Researcher: The target is a TNase-like domain-containing protein: MSTNLNLEISNNSSHYDANGLCYHVVDGDTIDIDTVGRIRLVGINTPEKNQPGYQQAKNFVKKACLGKEVYLDIDNAKHYDKYGRVLAVVYVNGVNINKALLKGGYADIMYIRPSEFNPYSWTT

The starting nanobody, numbered sequentially along its chain, is: EVQLLESGGGLVQPGGSLRLSCAASGFIFRRYQMSWVRQAPGKGPEWVSGILGNGLISYYADSVKGRFTISRDNSKNTLYLQMNSLRAEDTAVYYCARENQDDDPNKGPFAYRGQGTLVTVSS

Co-folded model of the target and the binder:
Amino acid sequence: MSTNLNLEISNNSSHYDANGLCYHVVDGDTIDIDTVGRIRLVGINTPEKNQPGYQQAKNFVKKACLGKEVYLDIDNAKHYDKYGRVLAVVYVNGVNINKALLKGGYADIMYIRPSEFNPYSWTT
Amino acid sequence: EVQLLESGGGLVQPGGSLRLSCAASGFIFRRYQMSWVRQAPGKGPEWVSGILGNGLISYYADSVKGRFTISRDNSKNTLYLQMNSLRAEDTAVYYCARENQDDDPNKGPFAYRGQGTLVTVSS
Repeated sequence: MSTNLNLEISNNSSHYDANGLCYHVVDGDTIDIDTVGRIRLVGINTPEKNQPGYQQAKNFVKKACLGKEVYLDIDNAKHYDKYGRVLAVVYVNGVNINKALLKGGYADIMYIRPSEFNPYSWTT
Repeated sequence: EVQLLESGGGLVQPGGSLRLSCAASGFIFRRYQMSWVRQAPGKGPEWVSGILGNGLISYYADSVKGRFTISRDNSKNTLYLQMNSLRAEDTAVYYCARENQDDDPNKGPFAYRGQGTLVTVSS
């Protein structure tokens, strides 16, 4: 009996909850999606306005998402943050943007429980 | 200007049903998730239900699951709440709320709401 991690990863990646056009990038961890609403990228934190790295993170997300169809895996353990934003992992062309921000050095981990997503798994 | 106008409230017996409506204007309706929030006499606001902009995914507070259904018609800029199996504890003023997309830290997630519609569940 063999365990195949690719099968488990494939099954997880096939369960998008919603999708739509990203028409506005607020900052590196917040985007607006036509027919969905405002999305907070779960599990990560990018620099705030006037902090070093703010524009770099925002530009990364603009290049990856703005004007494109994005796919969302919404956090089923906690749908909204304290500001009422939908908490999700964002995918463009199958690429996990939350993970890409961490791997690119644009974001730090912000693991707030409860969450079905463990952002430490994105650093490996 | 964002405008939200709730209607459909009234007096109903326990076990009864009501359908609330909310007419929206002043923004591109499909681009915003919407919620129903209620406030019972002497209590703070309680989130009841929310729905994504396209109407395909909805969420409910545990207290109303299986009894209430949120829906929206983006062609009519209208949000709905179908309330079934009503109970005395559902008595409240019900507000239609639009998600907050402002960066103002002093505004809460329910800052954009109408004047509300009263639902009274009583024998």

Modeller: All structures and binding effects here are computed predictions, not measurements.

Researcher: Is it worth changing the binder's arginine 31 to tyrosine and glutamine 101 to serine?

Modeller: Probably not; binding is predicted to fall sharply. In the starting design, our reference, Arg31 in CDR1 lies against target Tyr23 and forms a salt bridge with Asp34. Gln101 in CDR3 rests on target Arg38 and hydrogen-bonds to it through its own backbone. The mutant has no reliable pose, and neither substitution can be blamed alone.

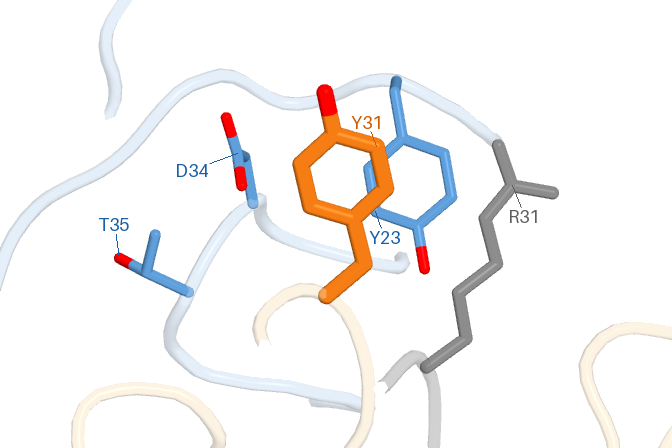
Arginine 31 to tyrosine, with the old side chain gray, the new one orange, and target Tyr23, Asp34 and Thr35 blue. Here and below, any dashes link polar atoms that lie close in one sampled model; the text counts only contacts that most of the models share.

Researcher: Would skipping arginine 31 to leucine with glutamate 99 to threonine mean missing a better binder?

Modeller: No, predicted binding declines steeply. Leucine cannot form Arg31's salt bridge. Glu99 in CDR3 touches target Gly37 and hydrogen-bonds to the Arg38 backbone, which a shorter threonine may not reach. Either loss could explain why no convincing complex emerges.

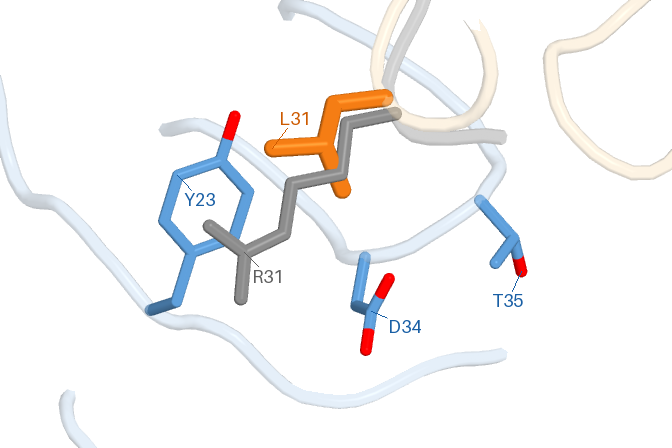
Arginine 31 to leucine, beside target Tyr23, Asp34 and Thr35.

Researcher: Is isoleucine 57 to arginine expected to keep, gain or lose binding?

Modeller: It is expected to lose binding. Ile57 in CDR2 rests against target Asp17. Arginine keeps that contact, adding a salt bridge and a hydrogen bond to Asp17's backbone. Elsewhere, binder Leu52 and Pro109 gain packing against target Val36 and Tyr83 respectively, while binder Arg30 loses its packing against target Asp34. These mostly added contacts don't explain the decline.

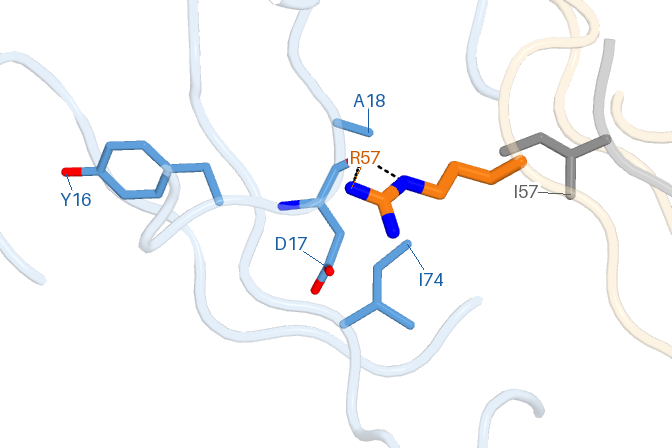
Isoleucine 57 to arginine, near target Tyr16, Asp17, Ala18 and Ile74.

Researcher: Any binding benefit from aspartate 103 to arginine with proline 109 to histidine?

Modeller: None; this CDR3 pair is a large predicted liability, with no dependable pose. Asp103 forms a salt bridge with target Arg38, so arginine could bring repulsion. Pro109 only grazes target Lys82, Tyr83 and Gly84, but its rigid ring may shape the loop.

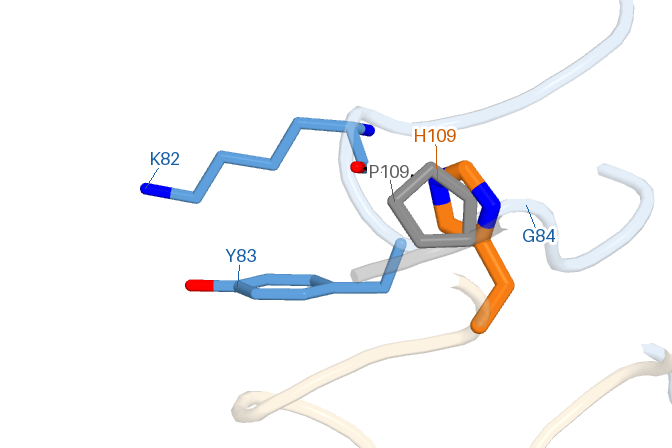
Proline 109 to histidine, beside target Lys82, Tyr83 and Gly84.

Researcher: Is isoleucine 57 to histidine with glutamate 99 to tyrosine worthwhile?

Modeller: Probably not; a large drop in binding is predicted. Rings replace the side chains that meet target Asp17 and the Gly37–Arg38 stretch. Tyrosine may be too bulky so near the target's backbone, but the mutant's placement is uncertain and histidine could also contribute.

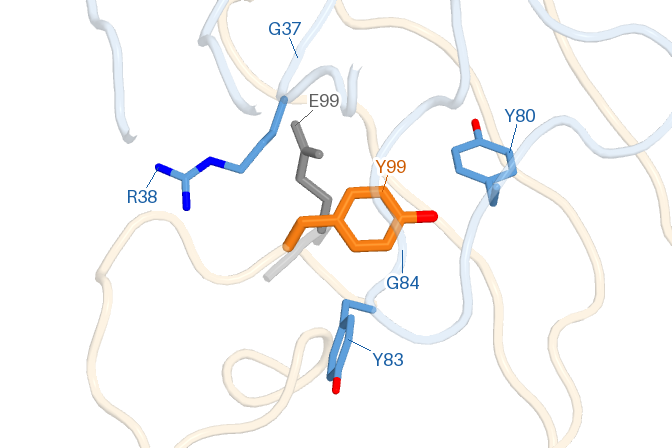
Glutamate 99 to tyrosine, among target Gly37, Arg38, Tyr80, Tyr83 and Gly84.

Researcher: If I leave out arginine 31 to leucine with isoleucine 57 to lysine, do I miss a better binder?

Modeller: No, modelled binding is far weaker, without a trustworthy pose. Leucine again removes the charge that pairs with target Asp34. Lysine could in principle pair with target Asp17, where Ile57 sits, but it brings no apparent rescue.

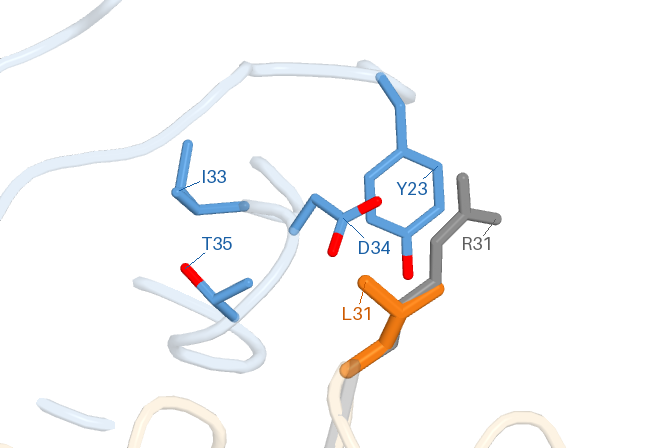
Arginine 31 to leucine, overlaid on the reference pose near target Tyr23, Ile33, Asp34 and Thr35.

Researcher: Should glutamine 101 to tyrosine keep, gain or lose binding?

Modeller: It is predicted to lose a great deal. Gln101 lies along target Arg38, whereas the tyrosine mutant cannot be placed with confidence. Tyrosine has the same backbone for hydrogen bonding, so I infer that its ring fits poorly where slender glutamine sits.

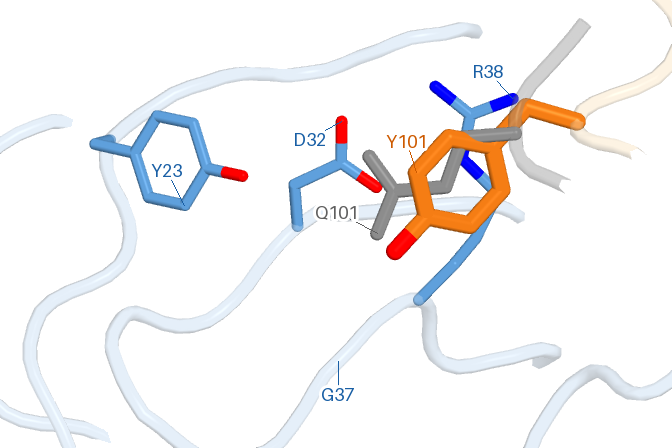
Glutamine 101 to tyrosine, near target Tyr23, Asp32, Gly37 and Arg38.

Researcher: Does binding benefit from arginine 31 to glutamate?

Modeller: No, it is a severe predicted liability, leaving no credible pose. A negative side chain replaces the positive partner of target Asp34, plausibly turning attraction into repulsion and giving up the packing against Tyr23.

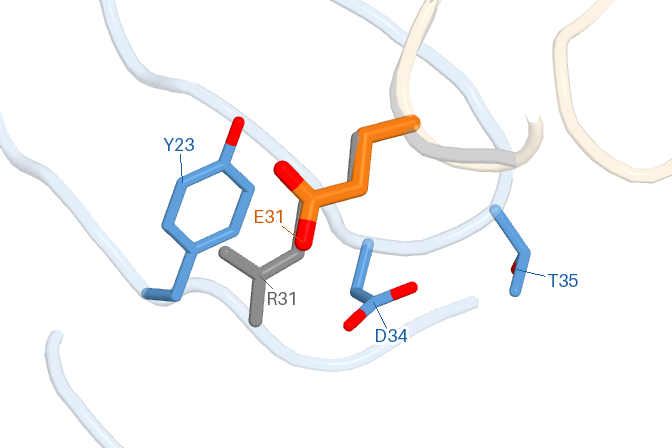
Arginine 31 to glutamate, overlaid on the reference pose beside target Tyr23, Asp34 and Thr35.

Researcher: I'm thinking about tyrosine 59 to phenylalanine. Worth it?

Modeller: Probably, yes. A gain in binding is predicted. Tyr59 in CDR2 sits against target His79 and Tyr80; phenylalanine keeps both and also reaches Ile74. Losing the hydroxyl may let the ring settle against that hydrophobic side chain. Binder Leu52 also gains packing against target Val36, and binder Glu99 against target Arg38. This mutant becomes the reference.

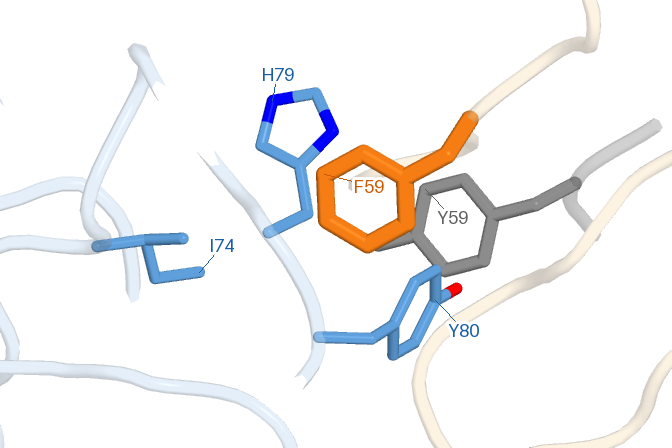
Tyrosine 59 to phenylalanine, beside target Ile74, His79 and Tyr80.

Researcher: Would omitting phenylalanine 59 to leucine with glutamine 101 to proline cost me a better binder?

Modeller: No, computed binding falls heavily, and the pose is unresolved. Leucine removes the ring lying against target Ile74, His79 and Tyr80. In this reference, Gln101 hydrogen-bonds to target Tyr23 as well as Arg38; proline lacks its amide and constrains the backbone. Either substitution could be responsible.

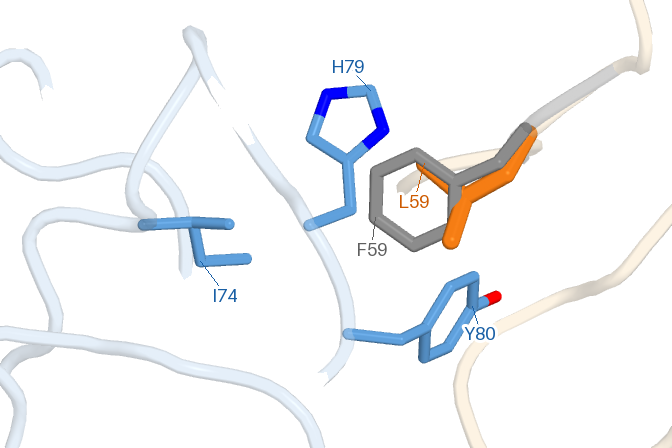
Phenylalanine 59 to leucine, overlaid on the reference pose by target Ile74, His79 and Tyr80.

Researcher: What is expected of tyrosine 32 to tryptophan with asparagine 54 to tyrosine: binding kept, gained or lost?

Modeller: A large loss is expected. Tyr32 in CDR1 only brushes target Val36 and Gly37, while Asn54 in CDR2 nestles against target Thr35, their backbones hydrogen-bonded. Larger side chains might disrupt that close approach, though there is no reliable mutant structure to show it.

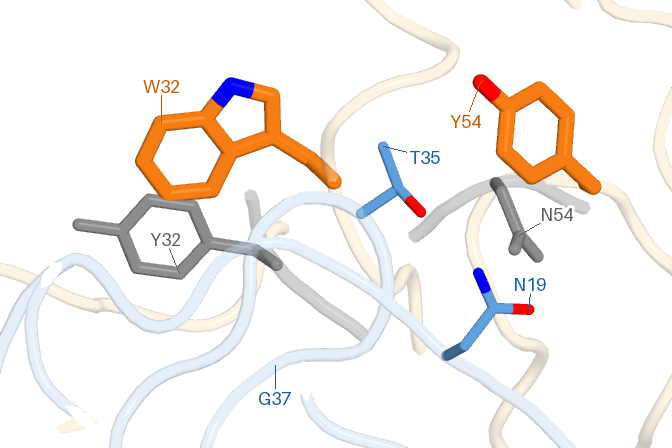
Asparagine 54 to tyrosine and tyrosine 32 to tryptophan, near target Asn19, Thr35 and Gly37.

Researcher: Any benefit from arginine 31 to methionine?

Modeller: None; predicted binding is much weaker, with no settled pose. Methionine is long and flexible and might still cover target Tyr23, but it cannot form a salt bridge with Asp34. Together with the glutamate mutant, this suggests that arginine's charged tip matters.

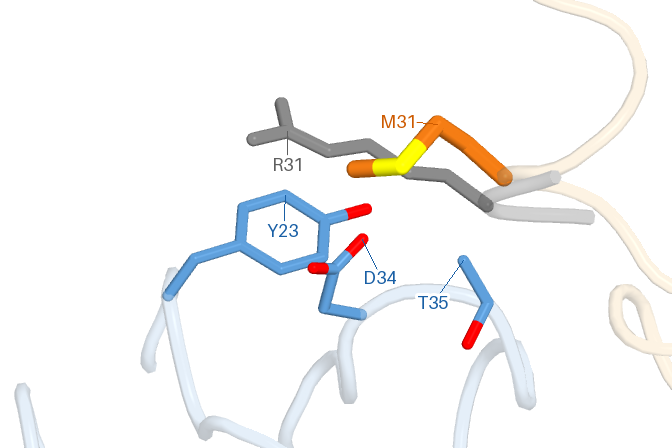
Arginine 31 to methionine, beside target Tyr23, Asp34 and Thr35.

Researcher: Is glutamine 101 to tryptophan with proline 109 to aspartate worth making?

Modeller: Probably not; binding is predicted to drop steeply. Tryptophan may crowd Gln101's place by target Tyr23 and Arg38, echoing the tyrosine mutant. Aspartate puts a charge where Pro109 now rests against target Tyr83. The complex is uncertain, and the two effects can't be separated.

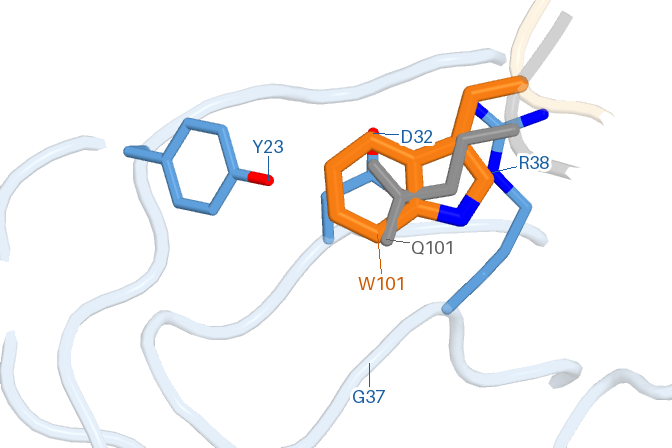
Glutamine 101 to tryptophan, near target Tyr23, Asp32, Gly37 and Arg38.

Researcher: Would I miss a better binder by dropping glycine 53 to leucine with asparagine 54 to isoleucine?

Modeller: No, modelled binding declines greatly, and no clear pose emerges. In the reference, binder Gly53 and Asn54 pair backbone to backbone with target Val36 and Thr35 respectively. Glycine and asparagine tolerate turn geometries that leucine and isoleucine resist, so the substitutions may distort this part of CDR2.

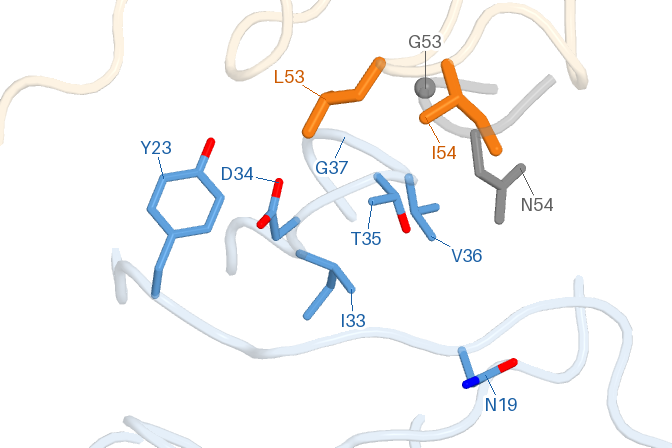
Glycine 53 to leucine and asparagine 54 to isoleucine, near target Asp34, Thr35, Val36 and Gly37.

Researcher: Is phenylalanine 59 to tyrosine with glutamate 99 to glutamine expected to keep, gain or lose binding?

Modeller: It is expected to gain binding, and becomes the reference. Restored Tyr59 keeps target His79 and Tyr80 but gives up Ile74. Gln99 retains glutamate's contacts with target Gly37 and Arg38 and adds a hydrogen bond to the Gly84 backbone, plausibly because an amide can donate hydrogen bonds where a carboxylate cannot. Binder Pro109 also gains packing against target Lys82.

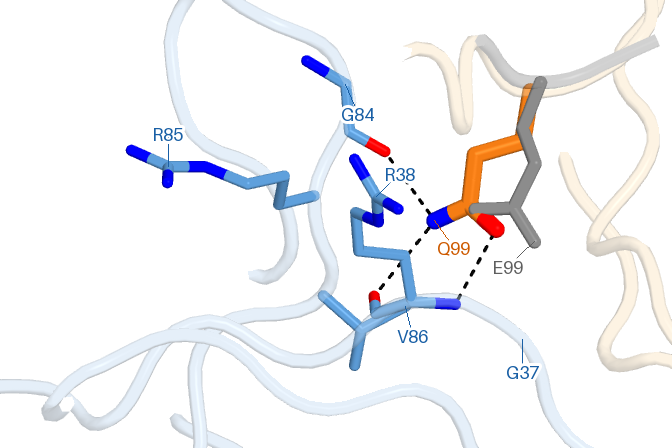
Glutamate 99 to glutamine, among target Gly37, Arg38, Gly84, Arg85 and Val86.

Researcher: Which design is best overall?

Modeller: The predictions favor that mutant: EVQLLESGGGLVQPGGSLRLSCAASGFIFRRYQMSWVRQAPGKGPEWVSGILGNGLISYYADSVKGRFTISRDNSKNTLYLQMNSLRAEDTAVYYCARQNQDDDPNKGPFAYRGQGTLVTVSS

With position 59 reverted, it differs from the start only by glutamate 99 to glutamine. That substitution therefore accounts for its far better predicted binding than the starting design, and its interface is modelled with confidence.

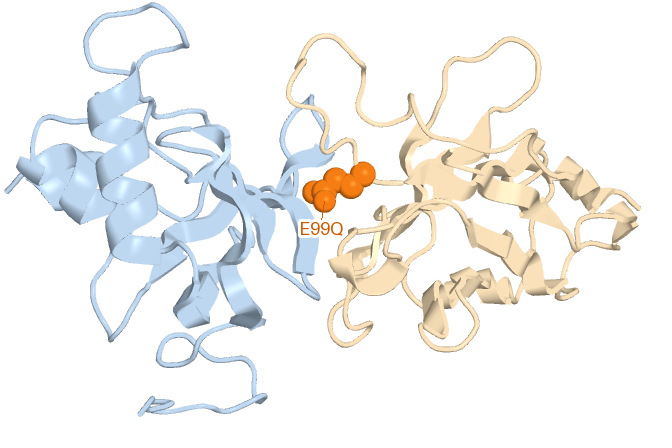
The final complex, with the target pale blue, the binder pale orange and the glutamate 99 to glutamine substitution as orange spheres.

Researcher: What does this target want from a binder?

Modeller: The predictions favor arginines at binder positions 30 and 31 facing target Asp34, and binder Gly53 and Asn54 pairing with the backbone of target Thr35 and Val36. They favor slender, neutral amides in CDR3: Gln99 for the backbones of target Arg38 and Gly84, and Gln101 for target Tyr23 and Arg38.

Target Tyr80 is held by binder Gln33, Trp47 and an aromatic ring at 59. Phenylalanine is preferred there alongside Glu99, but is untested with Gln99. At binder position 57, isoleucine is favored over arginine despite the extra salt bridge.

The predictions argue most directly against removing or reversing the charge at binder position 31 and putting a bulky ring at 101. Enlarging positions 53 and 54 or reversing Asp103's charge also looks risky, though that evidence comes only from paired substitutions.